The target is bacterial ribosome-binding factor A.

Target sequence: MGQVMGVSAKRHQRVADAIQEALAEILRRVKDPRVGMAAVTGVELSPDLRHARVRISVIGDEAERQRTMEGLEHARGFIRSELGRAVRLRHVPELDFRLDDSAAYSVRIAQILREIRPSDDVSAPGPDRAEASREEDAH

Starting minibinder sequence: MTEREKIRLRLLNLARQYMEYVIQRTKDEALRRRFERKSRLLERLIRSIREGRESPFSEEEKLRIVRDVFYLAYAWRRRR

Here is the predicted structure of the unmutated complex.
């Protein structure tokens, strides 16, 4: 990142957003068994549009997170090829997958979820009793 | 759009992505159908927020949808 190219901040953000949305859909089609329950949480596009840092949040322990990142690295060529089809870009950026720091993210999720008490209207242990009852009633 | 609304939109998008993972991987057809219905609901909700339309759901209902999706996805993963 040696210089700012004077690219419109609005265009740059629009491209980054398009990439993020496309990558979220492409991730569904990655077939590598190492890739676990992962989601794209952010894309940071370099000023020259040649590199994209892709933040990935993974539900799982450290080994599952690491295995997922390995699977994404292995699938990088497929993912980049699919991105080129999904987003009309002059240059398809190189992808740099980075694990999202779950500590800061977990705090934000917890703040949102505290606004709704987790056991408000549920008297039974776990959600499967209430959900099973609702599903049966719907039939 | 407020900061809280931005965070909410990000959580809805995250919930959608995790739910899609379960849809693709589960062998339980009833769970798949249930998640597919929730996915369509989430898509409509996300679209309405992006377009600035009035949502048919209160803020509390939106958060409950997110919570339910995370709860089910997490429970499904632990059952493995």
């Amino acid at each position: 990142m040696g210089q700012v190219m004077g690219v419109s901040a609005k265009r740059h953000q629009r491209v980054a957003d398009a990439i993020q949305e496309a990558l979220a859909e492409i991730l569904r089609r990655v077939k590598d068994p190492r890739v676990g329950m992962a989601a794209v949480t952010g894309v940071e596009l370099s000023p020259d549009l040649r590199h994209a840092r892709v933040r990935i949040s993974v539900i799982g322990d450290e080994a599952e997170r690491q295995r997922t990142m390995e699977g994404l690295e292995h699938a990088r060529g497929f993912i980049r090829s699919e991105l080129g089809r999904a987003v009309r870009l002059r240059h398809v950026p190189e992808l740099d997958f980075r694990l999202d720091d779950s500590a800061a993210y977990s705090v934000r999720i917890a703040q949102i979820l505290r606004e709704i008490r987790p056991s408000d209207d549920v008297s039974a242990p776990g959600p499967d009793r209430a959900e099973a009852s609702r599903e049966e009633d719907a039939h | 759009m407020t900061e809280r609304e931005k965070i909410r939109l990000r959580l809805l998008n995250l919930a959608r992505q995790y739910m899609e993972y379960v849809i693709q991987r589960t062998k339980d057809e009833a769970l798949r159908r249930r998640f597919e219905r929730k996915s369509r609901l989430l898509e409509r909700l996300i679209r309405s927020i992006r377009e600035g339309r009035e949502s048919p759901f209160s803020e509390e209902e939106k958060l409950r949808i997110v919570r339910d999706v995370f709860y089910l996805a997490y429970a499904w993963r632990r059952r493995r």

All structures and binding changes described here are computed predictions, not laboratory measurements.

## Trial 1: Helices 1 and 3

When R10Y/L11E/Y18F/Y71R is introduced into the starting design, predicted binding improves. In a shifted pose, binder Tyr10 lies against target Thr41 and Tyr105 and hydrogen-bonds to Asp100. Binder Glu11 forms a salt bridge with target Arg108, and binder Arg71 reaches target Ile116. Their predecessors made little contact.

Binder Phe18, lacking tyrosine's hydroxyl, gives up hydrogen bonding to target Ser57 but keeps the nonpolar patch around Met37 and Ile59. No replacement can be credited alone, and the variant becomes the current lead.

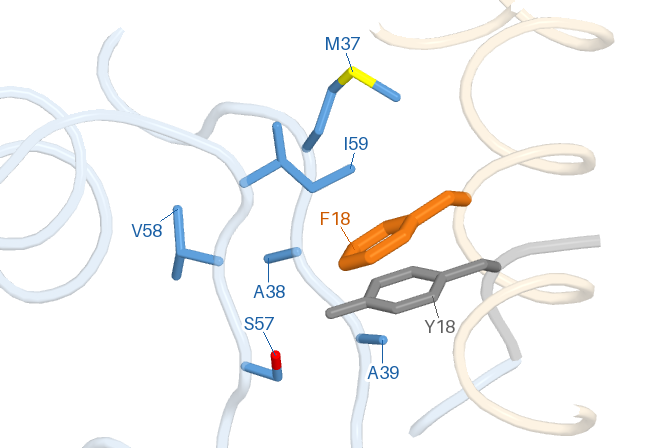
Y18F beside target Met37, Ser57 and Ile59, with the old side chain gray, the new one orange and target residues blue. Only one of the repeated predictions is pictured each time, with dashes for its possible hydrogen bonds; the discussion ignores those that don't recur across predictions.

## Trial 2: Two leucines

With I7L/Y21L, the binder is expected to bind about as tightly as the current lead, which stays. Binder Leu7 only grazes target Tyr105. Binder Leu21 trades target Gly36 for Arg28 while still covering Met37, plausibly an even exchange.

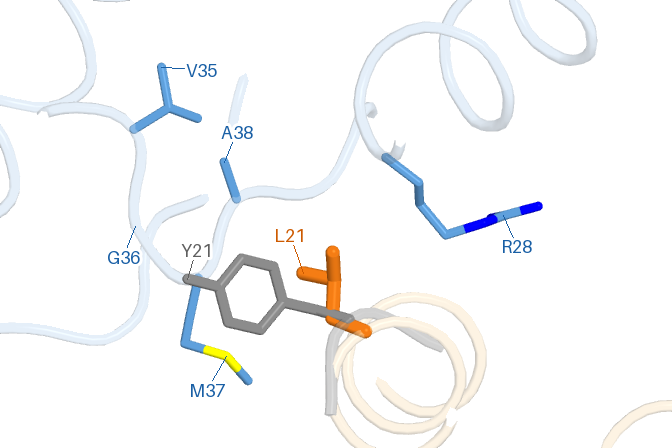
Y21L near target Arg28, Gly36 and Met37.

## Trial 3: Shorter side chains

If the current lead receives E20D/R67A, it is predicted to bind about as strongly, so neither replacement is kept. Binder Asp20 still meets target Arg28 but sits near the like charge of Glu25. Binder position 67 loses target Ile112 and its salt bridge to Glu115, touching Ile116 as the pose shifts. That bridge seems dispensable here.

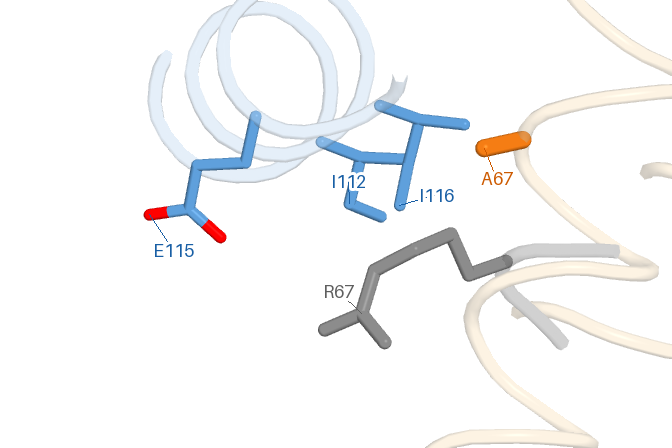
R67A beside target Ile112, Glu115 and Ile116.

## Trial 4: Three arginines

This trial tests R37K/R44S/R64K, and modelled binding rises. Binder Arg44 and Arg64 had formed salt bridges with target Glu135 and Glu131, respectively, whereas none of the new residues makes lasting contact. The pose shifts, bringing binder Arg8 against target Arg108. Relieving repulsion between binder Arg64 and target Arg134 may help, but the contacts give no clear explanation. All three replacements carry forward.

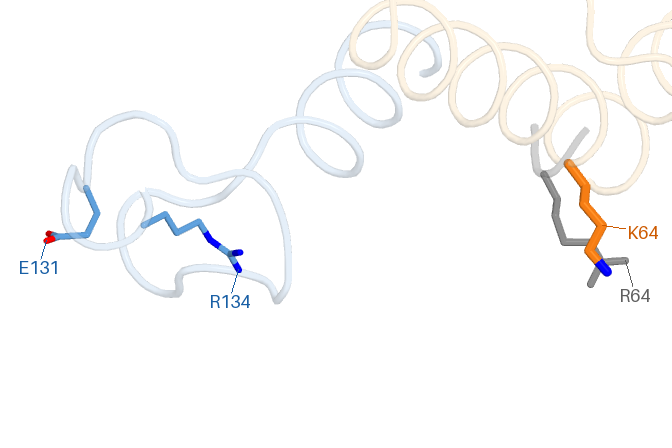
R64K with target Glu131 and Arg134.

## Trial 5: Across all three helices

As a variant of the current lead, L14S/E20W/R50H/R77V is a weaker predicted binder and is dropped. Binder Trp20 spreads over target Ala24, Glu25 and Arg28, and binder Val77 meets target Met37 and Ile59, while binder Ser14 makes only light contact. However, binder positions 50 and 77 lose their salt bridges to target Glu21 and Glu64, and the shifted pose breaks hydrogen bonds to target Asp100 and Ser106. The new packing may not repay these polar losses.

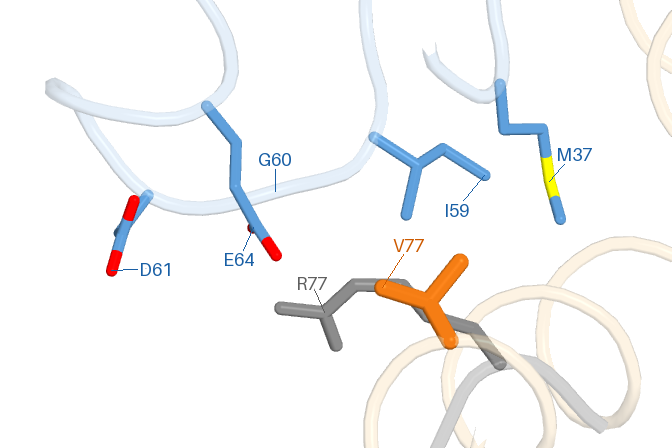
R77V near target Met37, Ile59 and Glu64.

## Trial 6: Amide to acid

When Q24D enters the current lead, predicted binding improves. Binder Gln24 had hydrogen-bonded to the backbone of target Arg28; the negatively charged aspartate instead forms a salt bridge with its side chain. Because this replacement stands alone, the gain belongs to it, probably through that charge pairing. It is kept.

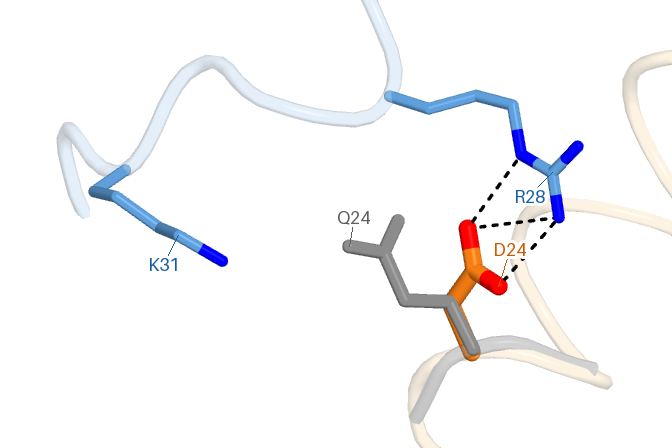
Q24D with target Arg28 and Lys31.

## Trial 7: Two aromatic positions

With Y21H/W76L, the binder is expected to bind more tightly, and it becomes the current lead. Binder His21 stays on target Met37, trades Gly36 for Arg28 and hydrogen-bonds to the backbone of Ala38. Its compact ring offers both a packing surface and polar nitrogens, which may suit this spot.

Binder Leu76 largely lets go of target Met37, while binder Leu14, Arg25 and Phe70 gain contact with target Thr41, Met37 and Ile59, respectively. Either replacement could contribute.

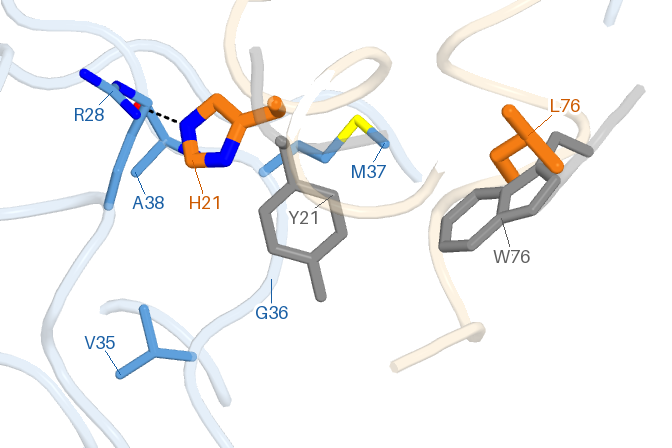
Y21H/W76L around target Arg28, Met37 and Ala38.

## Trial 8: Revisiting the tyrosines

If the current lead takes on R8W/F18Y/H21Y/R67M, it is predicted to bind far less strongly, and the variant is set aside. Binder Tyr18 regains a hydrogen bond to target Ser57, but binder Tyr21 loses the one to target Ala38. Binder Trp8 moves from target Arg108 to Ile109 and Ile112, and binder Met67 leaves target Ile112 and Glu115 for Pro125. The shifted pose also costs helix 1 packing against target Ser102, Tyr105 and Ser106, so the damage may be distributed.

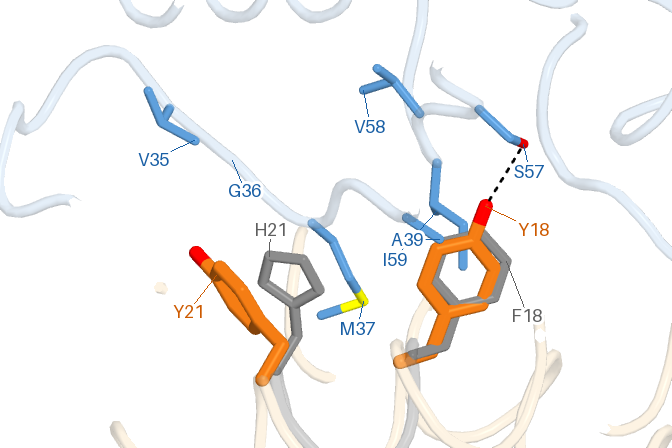
F18Y/H21Y near target Met37, Ser57 and Ile59, with the old binder laid onto the new pose.

## Trial 9: Leucine, arginine and proline

Next comes I7L/L14R/E59P, and modelled binding drops sharply, leaving the current lead in place. No reliable pose emerges, so explanations are tentative. Binder Leu14 had rested on target Thr41, where a long, charged arginine may not fit. Proline at binder position 59 could also disturb helix 3, since it lacks a backbone amide hydrogen.

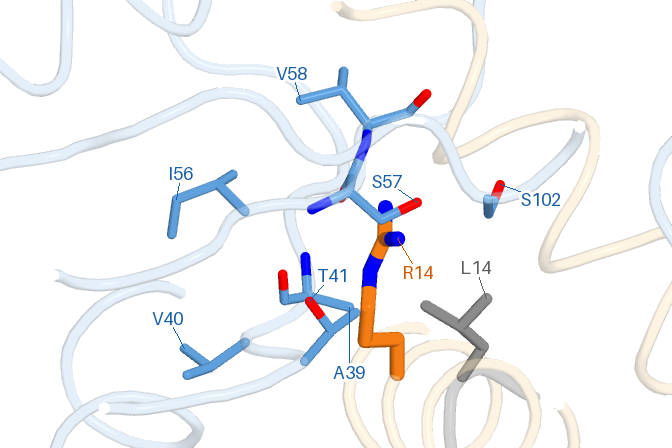
L14R laid onto the earlier design's pose, near target Ala39, Thr41 and Ser57.

## Trial 10: Branched side chains and a lysine

As a variant of the current lead, H21V/R67I/R77K is a much weaker predicted binder and is not kept. Binder Lys77 preserves the salt bridge to target Glu64. Binder Val21 still touches target Arg28 and Met37 but cannot supply histidine's hydrogen bond, and binder Ile67 only brushes target Ile112 and Glu115. Since alanine at binder position 67 was tolerated earlier, losing His21 or shifting the pose may matter more than losing Arg67's salt bridge.

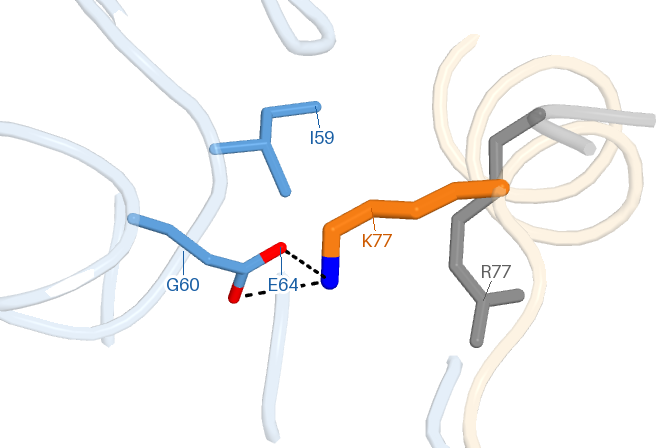
R77K near target Ile59 and Glu64, with the old binder laid onto the new pose.

## Trial 11: Helices 2 and 3

When S39L/L63H is introduced, predicted binding holds roughly steady, and the current lead stays. Binder position 39 remains off the interface. Binder His63 keeps leucine's contact with target Arg108, adds a hydrogen bond to it and reaches Ile112. Binder Tyr74 meanwhile loses target Pro118, perhaps offsetting the gains.

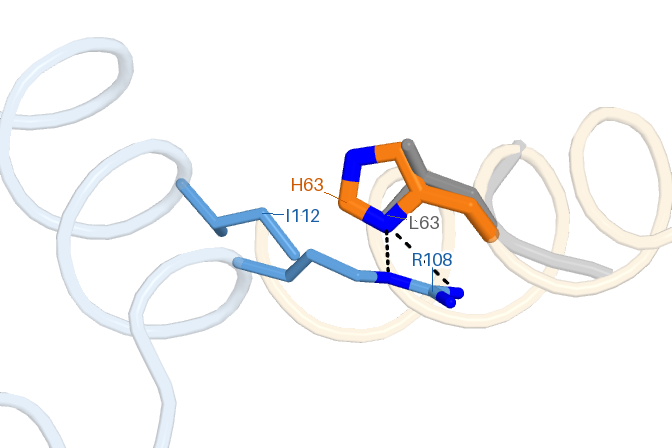
L63H beside target Arg108 and Ile112.

## Trial 12: Changing polarity

With E11Q/L14Y/F70D/A73N, the binder is expected to bind far less tightly, and it is discarded. It cannot be placed reliably, so only the old contacts offer clues. Binder Phe70 had nestled among target Ile59, Ile109, Ile112 and Leu113, where burying a charged aspartate would probably be costly. Binder Gln11 lacks the charge to pair with target Arg108, and binder Tyr14 and Asn73 may crowd target Thr41 and Met37.

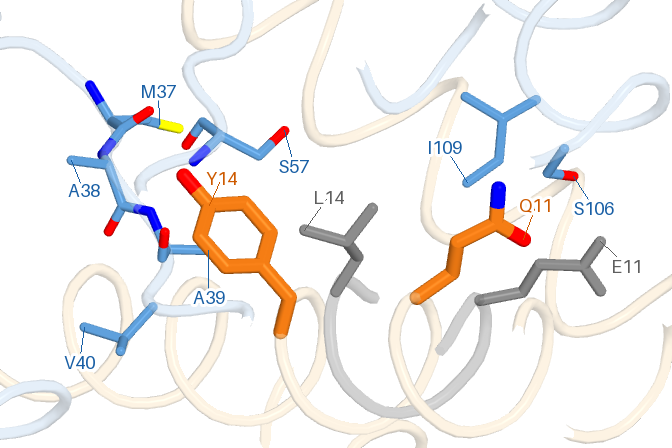
L14Y/E11Q laid onto the earlier design's pose, near target Ala39, Ser57, Ser106 and Ile109.

## Trial 13: Redistributing rings

If R8F/Y10K/F18L/Y74R is applied to the current lead, it is predicted to bind far less strongly, with no dependable pose, and nothing carries forward. The binder loses Tyr10 from beside target Asp100 and Tyr105, along with its own Phe18 and Tyr74, which both met target Ile59. Removing these broad rings plausibly undermines the fit, though their separate roles remain unresolved.

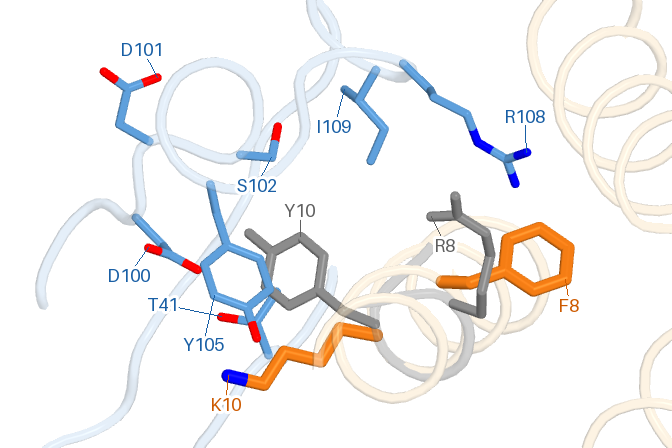
Y10K/R8F laid onto the earlier design's pose, near target Asp100, Tyr105 and Arg108.

## Trial 14: A new pairing

The trial here is I7L/L63H, and modelled binding falls steeply, so the current lead stands. Binder Leu7 keeps target Tyr105 and adds Arg108, but binder His63 now finds no stable partner. Binder Arg8 and Tyr10 lose packing against target Arg108 and Ser102, and binder Glu11 loses its hydrogen bond to target Ser106. Each replacement appeared in a neutral trial before, suggesting that tolerance depends on the surrounding sequence.

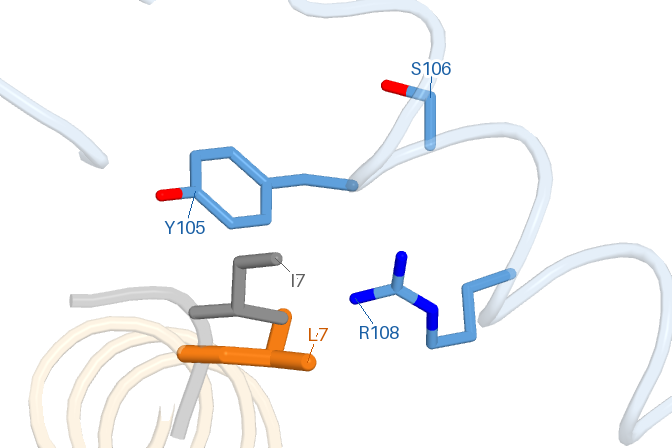
I7L beside target Tyr105, Ser106 and Arg108.

## Trial 15: Arginine to methionine

As a variant of the current lead, R34M is predicted to be about equally effective and is not adopted. Neither side chain at this position on binder helix 2 steadily contacts the target, which fits the result. Binder Tyr74 loses target Pro118, apparently at little cost.

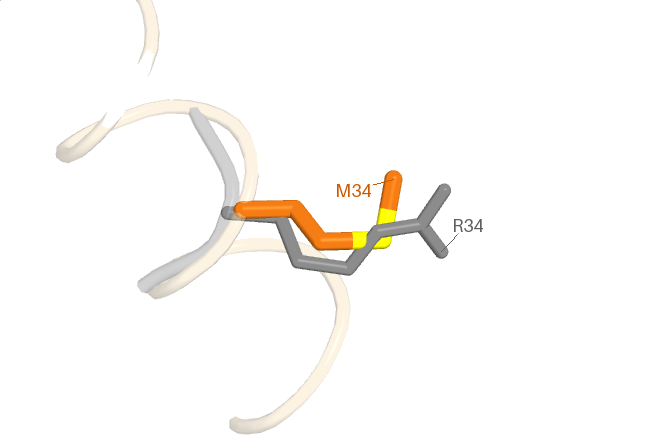
R34M, with no target residue close enough to be drawn.

## Trial 16: Leucine and proline

When H21L/E59P is introduced into the current lead, predicted binding declines greatly, and both replacements are rejected. Binder Leu21 retains target Arg28 and Met37 but loses the hydrogen bond to Ala38. Binder Pro59 gives up a faint contact with target Arg108, and the binder's Ile7, Arg8 and Tyr10 all lose packing. Leucine was tolerated when it replaced binder Tyr21, so the cost here may reflect losing histidine, adding proline, or both.

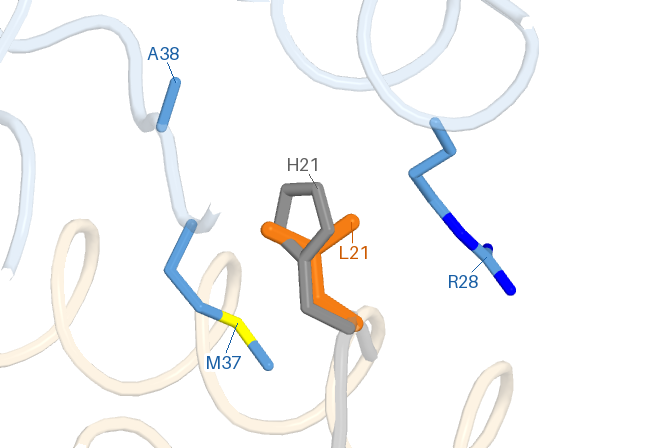
H21L near target Arg28, Met37 and Ala38, with the old binder laid onto the new pose.

## What this target wants

The best design overall is the one from trial 7, predicted to bind far better than the start. It carries R10Y/L11E/Y18F/Y21H/Q24D/R37K/R44S/R64K/Y71R/W76L.

Final sequence: MTEREKIRLYELNLARQFMEHVIDRTKDEALRRRFEKKSRLLESLIRSIREGRESPFSEEEKLKIVRDVFRLAYALRRRR

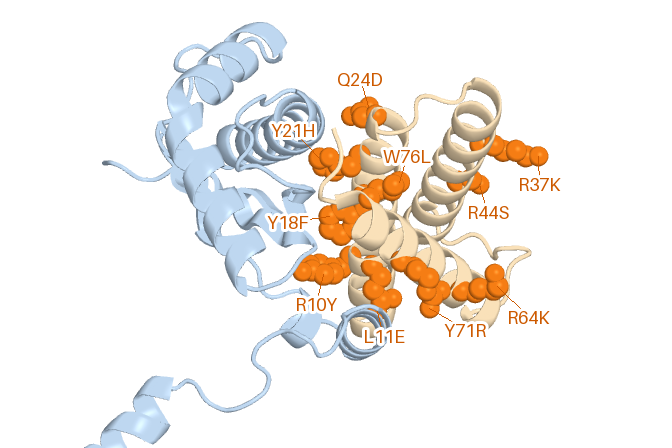
The final complex, with the target pale blue, the binder pale orange and side chains that differ from the start as orange spheres.

The predictions favor an interface carried by binder helices 1 and 3. Aromatic rings at binder positions 18, 70 and 74 cover the target's nonpolar surface around Met37, Ile59, Ile112 and Ile116. Rings that also hydrogen-bond appear to suit binder positions 10 and 21, with tyrosine reaching target Asp100 and histidine the backbone of target Ala38.

Around this packing, they favor complementary charges. Acids at binder positions 11 and 24 pair with target Arg108 and Arg28, and a basic residue at binder position 77 pairs with target Glu64. Only the benefit of binder Asp24 is shown in isolation.

Judging from grouped replacements, the predictions disfavor stripping the interface rings, placing bulky residues at binder position 14, swapping binder His21 for a purely nonpolar side chain, or putting proline at binder position 59. Several weaker variants also loosen the binder's Tyr10 and Glu11 from target Ser102 and Ser106, so those contacts are worth checking even after a distant replacement.